# Mutational analysis of a nanobody designed against a thioesterase

The target was a PaaI family thioesterase from Eubacteriales.

Target sequence: MGDALVYLRNRQENGGYNGMHGLHVAAVGEGYAEVLLPASEKILNPLGDVHGGAIYTLCDVAAGTAAASRGRVGVTLSANVNYLRPGRAGEALTAVTKEIKHGRQTAVYEVEVTQGARAIASAVFTMFYVDRELKTLP

Starting nanobody, numbered sequentially along the chain: QVQLQESGGGLVQAGGSLRLSCKASGITGIILKMTWYRQAPGKERELVALILYDGYTETVDSVKGRFTISRDNVQNTVYLEMNNLKPEDTAVYYCNARGLYSRDSYWGQGTQVTVSS

All structures and mutational effects described here were computed, not measured.

## 1. Y101Q

The CDR3 mutation Y101Q was predicted to weaken binding relative to the starting design and was discarded. Tyr101 had lain against target Val28, Gly29 and Tyr32 and hydrogen-bonded to the Val28 backbone. The glutamine variant could not be placed reliably, suggesting that the ring helped to seat the starting design.

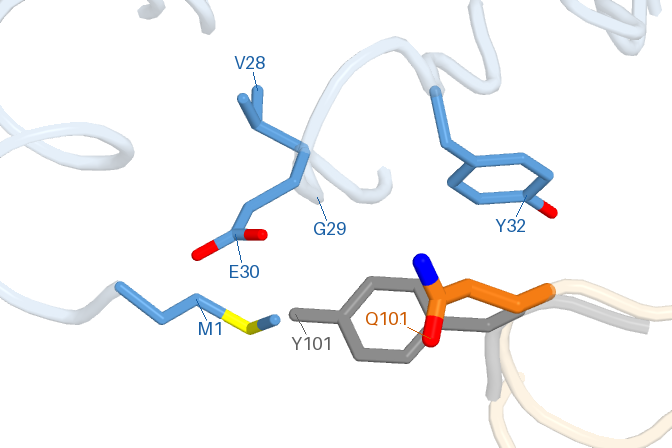
Y101Q near target Val28, Gly29 and Tyr32, with the old side chain gray, the new one orange and target residues blue. Dashes in these pictures mark polar contacts in a single prediction; the text counts only contacts that most of the models share.

## 2. Y53V

With Y53V, in CDR2, predicted affinity fell, and the starting design was retained. Tyr53 had rested against target Met1. Valine may have been too short to do the same, although the modelled complex was too uncertain to show this.

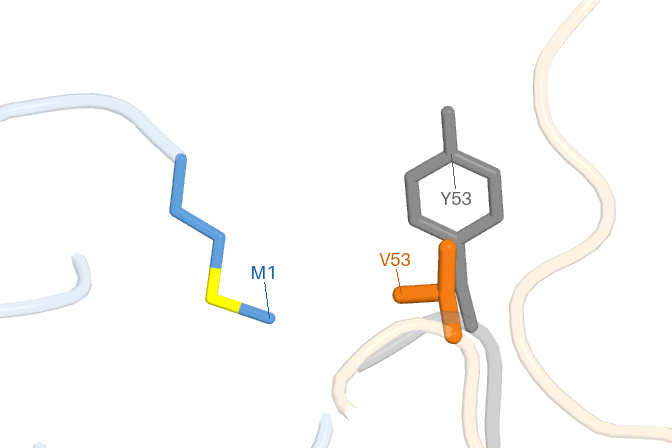
Y53V beside target Met1.

## 3. Y56L

Y56L, also in CDR2, was predicted to be deleterious and was dropped. Tyr56 had contacted target His24, and no dependable arrangement emerged with leucine. A flat ring may suit the histidine better than a branched aliphatic group does.

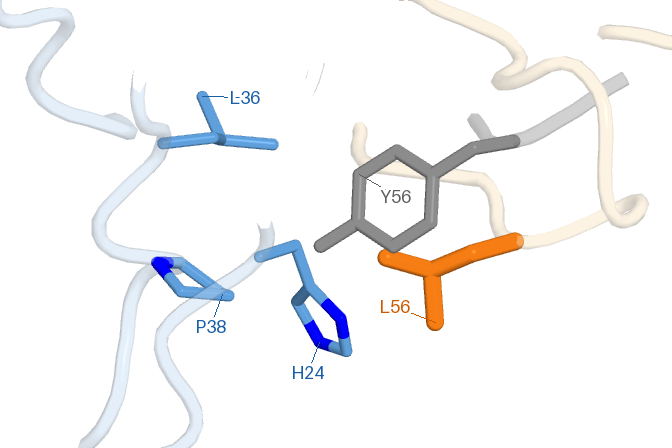
Y56L near target His24, Leu36 and Pro38.

## 4. L32N

The CDR1 variant L32N was predicted to bind more tightly and became the best design so far. Leu32 had pressed against target Met1, Ala26, Ala27 and Glu34, whereas asparagine only grazed them. Elsewhere, binder Tyr56 gained contact with target Leu36, binder Leu100 left target Met1, and binder Arg103 lost its hydrogen bond to the target's Val96 backbone. A small polar residue may have sat more comfortably beside the charged Glu34, letting the nanobody settle differently.

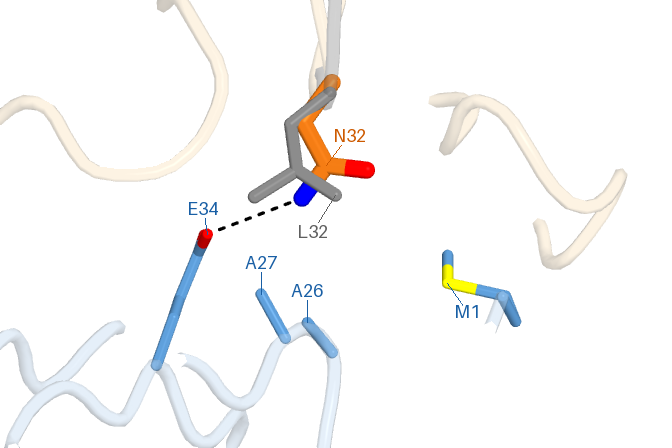
L32N among target Met1, Ala26, Ala27 and Glu34.

## 5. Y101Q with Asn32

In the Asn32 background, Y101Q was predicted to be neutral and was not adopted. Of the tyrosine's partners, glutamine kept only target Gly29. The framework contacts also shifted: binder Glu44 traded target Arg88 for Arg85, binder Tyr37 and Arg45 lost hydrogen bonds, and binder Glu46 approached the like-charged target Glu91. The importance of the ring at position 101 appeared to depend on the surrounding sequence.

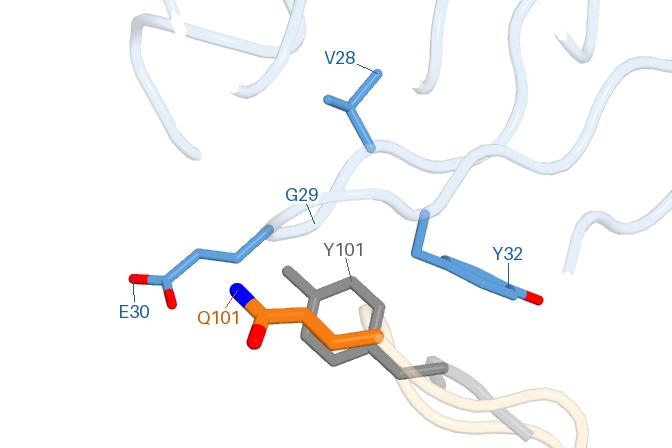
Y101Q in the Asn32 background, near target Val28, Gly29 and Tyr32.

## 6. N32W

Predicted affinity fell sharply with N32W, so asparagine was kept. Its light contact with target Met1, Ala26, Ala27 and Glu34 gave way to a complex with no well-defined orientation. The indole was probably too bulky for this site.

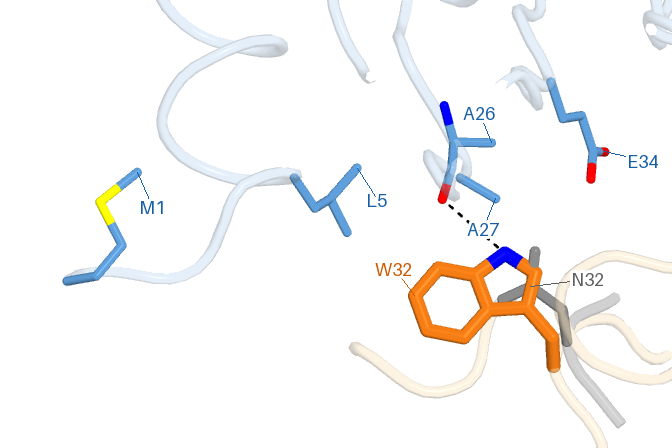
N32W near target Ala26, Ala27 and Glu34.

## 7. K33L, D54W and S102L

The variant combining K33L (CDR1), D54W (CDR2) and S102L (CDR3) was predicted to bind far worse and was rejected. Lys33 had formed a salt bridge with target Glu34 and a hydrogen bond with Thr94, Asp54 had paired with target Arg9, and Ser102 had brushed target Tyr32. Hydrophobic replacements could not supply those polar interactions, a plausible cause of the loss, but the variant had no reliable placement and no single mutation could be blamed.

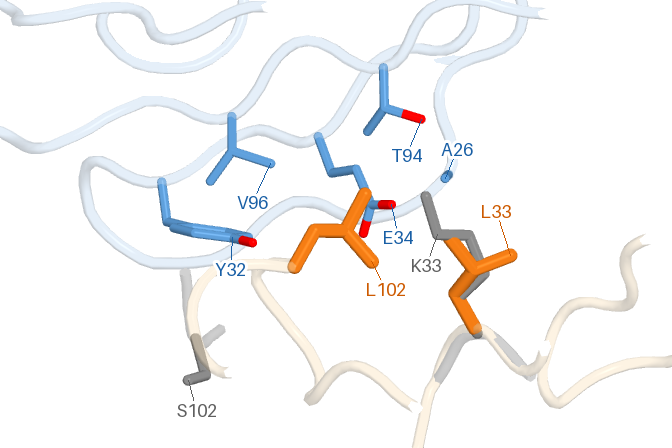
S102L and K33L laid onto the earlier design's pose, near target Tyr32, Glu34 and Thr94.

## 8. Y101S and R103L

Together, the CDR3 mutations Y101S and R103L were predicted to be strongly deleterious, and neither was kept. Arg103 had lain along target Val96 and Lys98 and formed salt bridges with Glu110 and Glu112. Leucine could not complement these acids, and serine removed the ring beside target Val28, Gly29 and Tyr32. The complex became indeterminate, with the lost charge a likely but unisolated contributor.

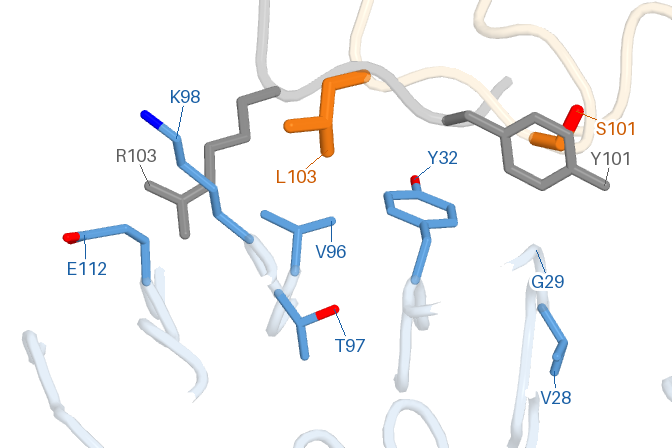
R103L and Y101S near target Val28, Tyr32, Val96, Lys98 and Glu112.

## 9. K33N, E58L and Y101Q

Predicted affinity rose when K33N, E58L (CDR2) and Y101Q were combined, and all three were carried forward. Asn33 hydrogen-bonded to target Glu34, replacing the lysine's salt bridge and giving up the bond to target Thr94. Leu58 met target Pro38, as glutamate had, but offered a nonpolar surface to the proline ring. Gln101 retained contact with target Tyr32. Since Y101Q alone had been neutral, the gain probably involved position 33, position 58 or the combination.

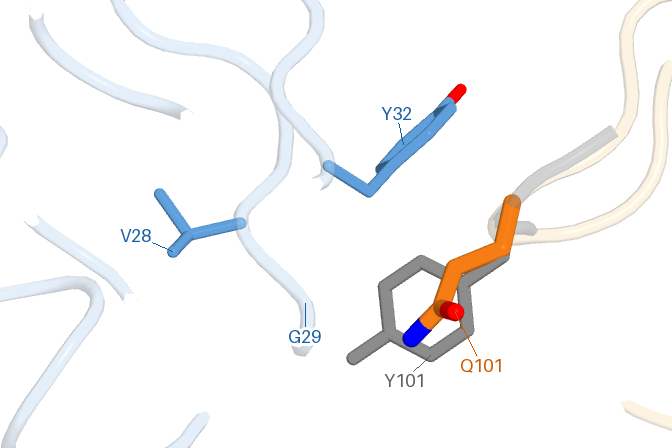
Y101Q in the triple variant, near target Val28, Gly29 and Tyr32.

## 10. N32W and Y56N

A variant carrying N32W and Y56N was predicted to bind much more weakly and was set aside. In the best design so far, Asn32 hydrogen-bonded to the backbone of target Ala26, and Tyr56 covered target His24 and Leu36. The variant could not be positioned with confidence. N32W alone had already caused a large predicted loss, so little could be learned about Asn56.

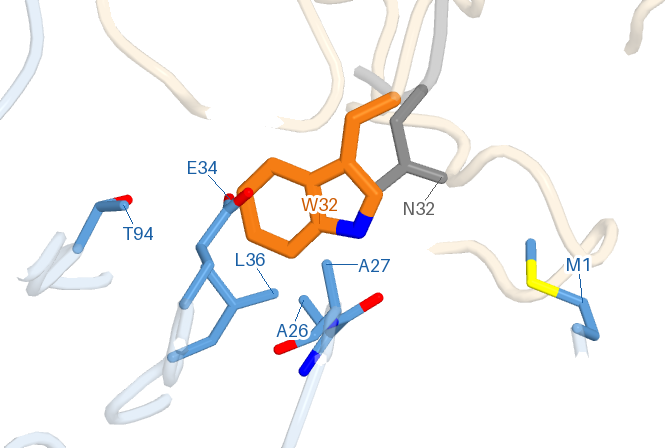
N32W laid onto the earlier design's pose, near target Ala26, Ala27 and Glu34.

## 11. G99P

G99P, in CDR3, was predicted to be beneficial and was incorporated. Neither glycine nor proline made lasting contact with the target, but their neighbours changed. Binder Arg98 reached target Val96, Gln101 reached target Gly29, and the Ser102 backbone hydrogen-bonded to target Tyr32, while Arg103 lost a hydrogen bond to the target's Glu110 backbone. Proline restricts backbone rotation and may have held the loop in a favourable shape.

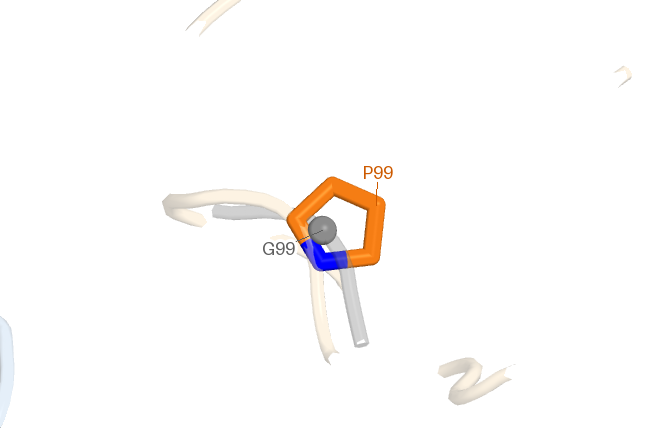
G99P, with no target residue close enough to be drawn.

## 12. Y56W and Q101G

The pair Y56W and Q101G was predicted to bind better, giving a new best design so far. Trp56 covered target His24 and Leu36, as tyrosine had, with a broader ring. Gly101 gave up the glutamine's contact with target Gly29 and only skimmed target Tyr32. Either the larger aromatic surface or added freedom in CDR3 might have helped, but the effects were not separated.

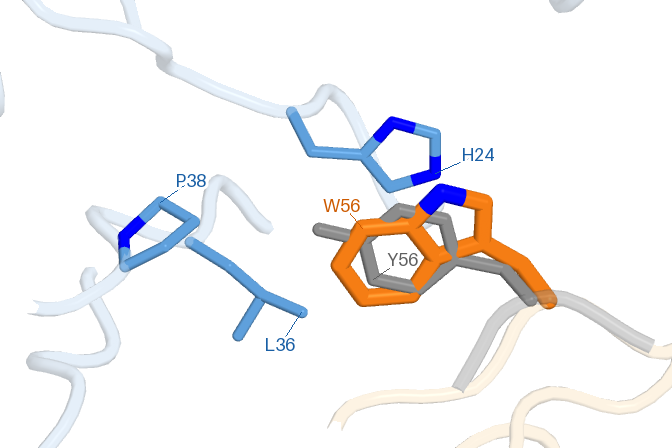
Y56W near target His24, Leu36 and Pro38.

## 13. G101Y

Predicted affinity was essentially unchanged by G101Y, and glycine was retained. The restored tyrosine again lay against target Val28, Gly29 and Tyr32. These added contacts brought no evident benefit, suggesting that the interface no longer relied on this side chain.

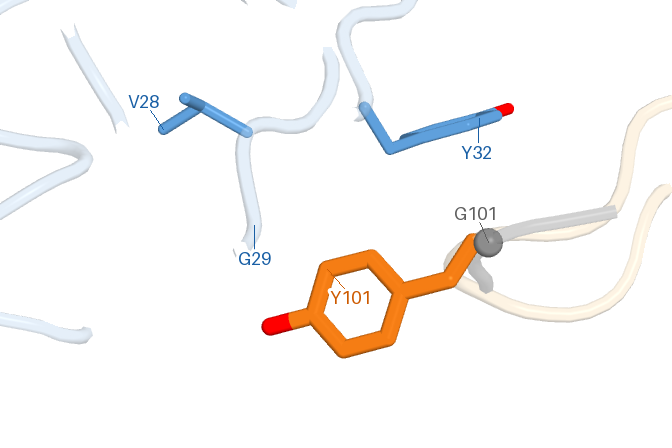
G101Y beside target Val28, Gly29 and Tyr32.

## 14. N32D, W56M and G101A

Combining N32D, W56M and G101A lowered predicted affinity greatly, and the variant was discarded. No trustworthy complex was obtained. Aspartate may have disturbed the hydrogen bond to the target's Ala26 backbone or been repelled by target Glu34, while methionine removed the ring over target His24 and Leu36. Ala101 seemed a less likely cause, given the tolerance of tyrosine there, but none was tested alone.

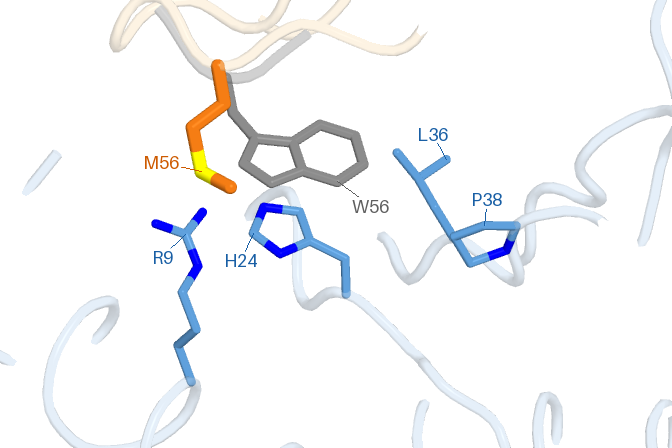
W56M laid onto the earlier design's pose, near target Arg9, His24, Leu36 and Pro38.

## 15. W56Y and G101Y

W56Y with G101Y was predicted to bind about as well as the best design so far, which stayed in place. Tyr56 kept target His24 but lost Leu36, and Tyr101 contacted target Gly29 and Tyr32. As G101Y alone had been neutral, either aromatic residue appeared adequate at position 56.

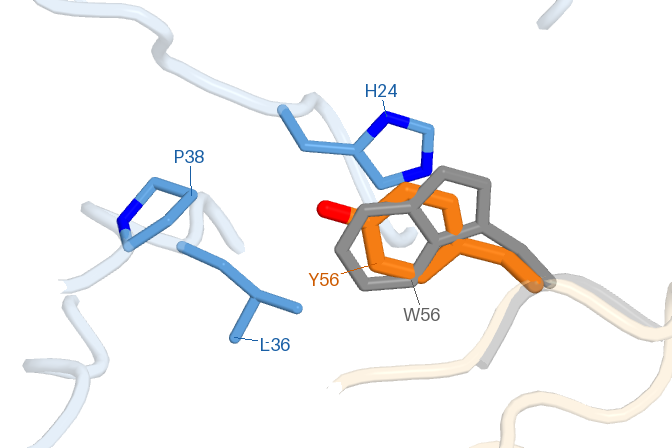
W56Y near target His24, Leu36 and Pro38.

## 16. N32S, Y53W and S102R

The variant with N32S, Y53W and S102R was predicted to bind worse and was not taken further. Ser32 hydrogen-bonded to target Glu34 instead of the Ala26 backbone. Trp53 reached target Met1, which Tyr53 no longer touched consistently, and Arg102 preserved the backbone hydrogen bond to target Tyr32. However, binder Arg45, Leu58 and Trp107 lost their contacts with target Arg88, Pro38 and Ala117, respectively. A small displacement of the nanobody may have outweighed the local gains.

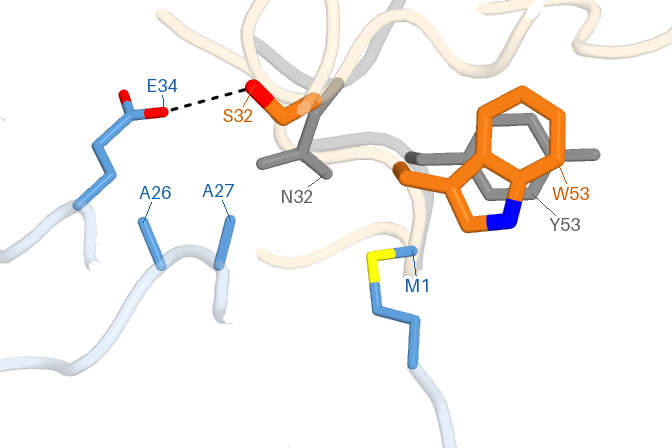
N32S and Y53W near target Met1, Ala26, Ala27 and Glu34.

## 17. R98Q

R98Q, in CDR3, caused a large fall in predicted affinity and was rejected. Arg98 had formed a salt bridge with target Glu34 and rested on target Val96. The shorter, uncharged glutamine made only glancing contact with these residues and target Thr94, and the backbone of binder Ser102 lost its hydrogen bond to target Tyr32. The arginine thus appeared both to complement the acid and to position the loop.

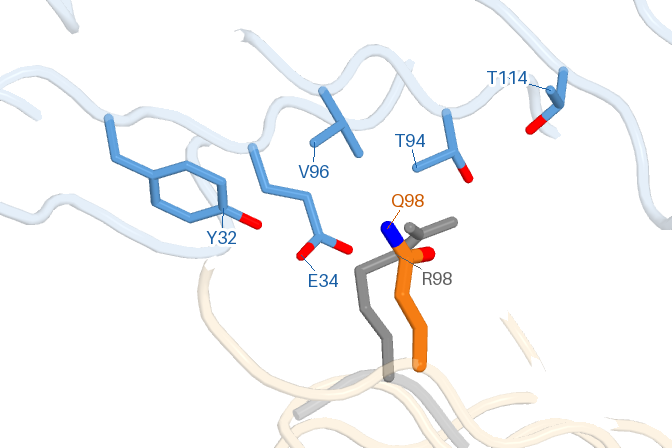
R98Q near target Tyr32, Glu34, Thr94 and Val96.

## Final design and requirements of the interface

The best design overall was variant 12, which carried L32N, K33N, Y56W, E58L, G99P and Y101G relative to the start. Its interface was modelled with confidence, and it was predicted to bind far more tightly than the starting nanobody.

Final sequence: QVQLQESGGGLVQAGGSLRLSCKASGITGIINNMTWYRQAPGKERELVALILYDGWTLTVDSVKGRFTISRDNVQNTVYLEMNNLKPEDTAVYYCNARPLGSRDSYWGQGTQVTVSS

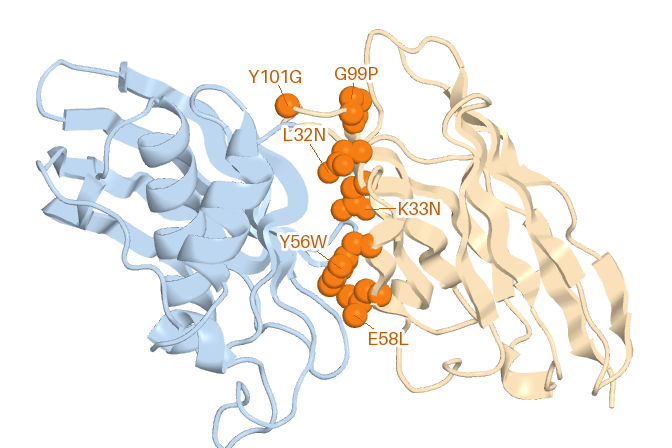
The final complex, with the target pale blue, the binder pale orange and side chains differing from the start as orange spheres.

The predictions favoured charge complementarity on the target's strands, most clearly binder Arg98 against target Glu34. Binder Arg103 paired with target Glu110 and Glu112, and binder Asp54 with target Arg9, although neither was mutated alone. In CDR1, small neutral amides were favoured, with Asn32 bonding to the target's Ala26 backbone and Asn33 to target Glu34.

In CDR2, the predictions favoured tryptophan or tyrosine at position 56, over target His24, accompanied by Leu50, Leu52 and Leu58 against target Leu36, Ala26 and Pro38. The framework completed the interface, with Glu44 pairing with target Arg88 and Arg118, and Tyr37 and Trp107 meeting target Gly116. Proline was preferred to glycine at binder position 99, whereas position 101 accepted glycine or tyrosine in the later designs.

The predictions argued against tryptophan at binder position 32 and against removing the charge and reach of Arg98. Less conclusively, they disfavoured an acid at position 32, non-aromatic residues at position 56 and hydrophobic replacement of the residues that formed salt bridges.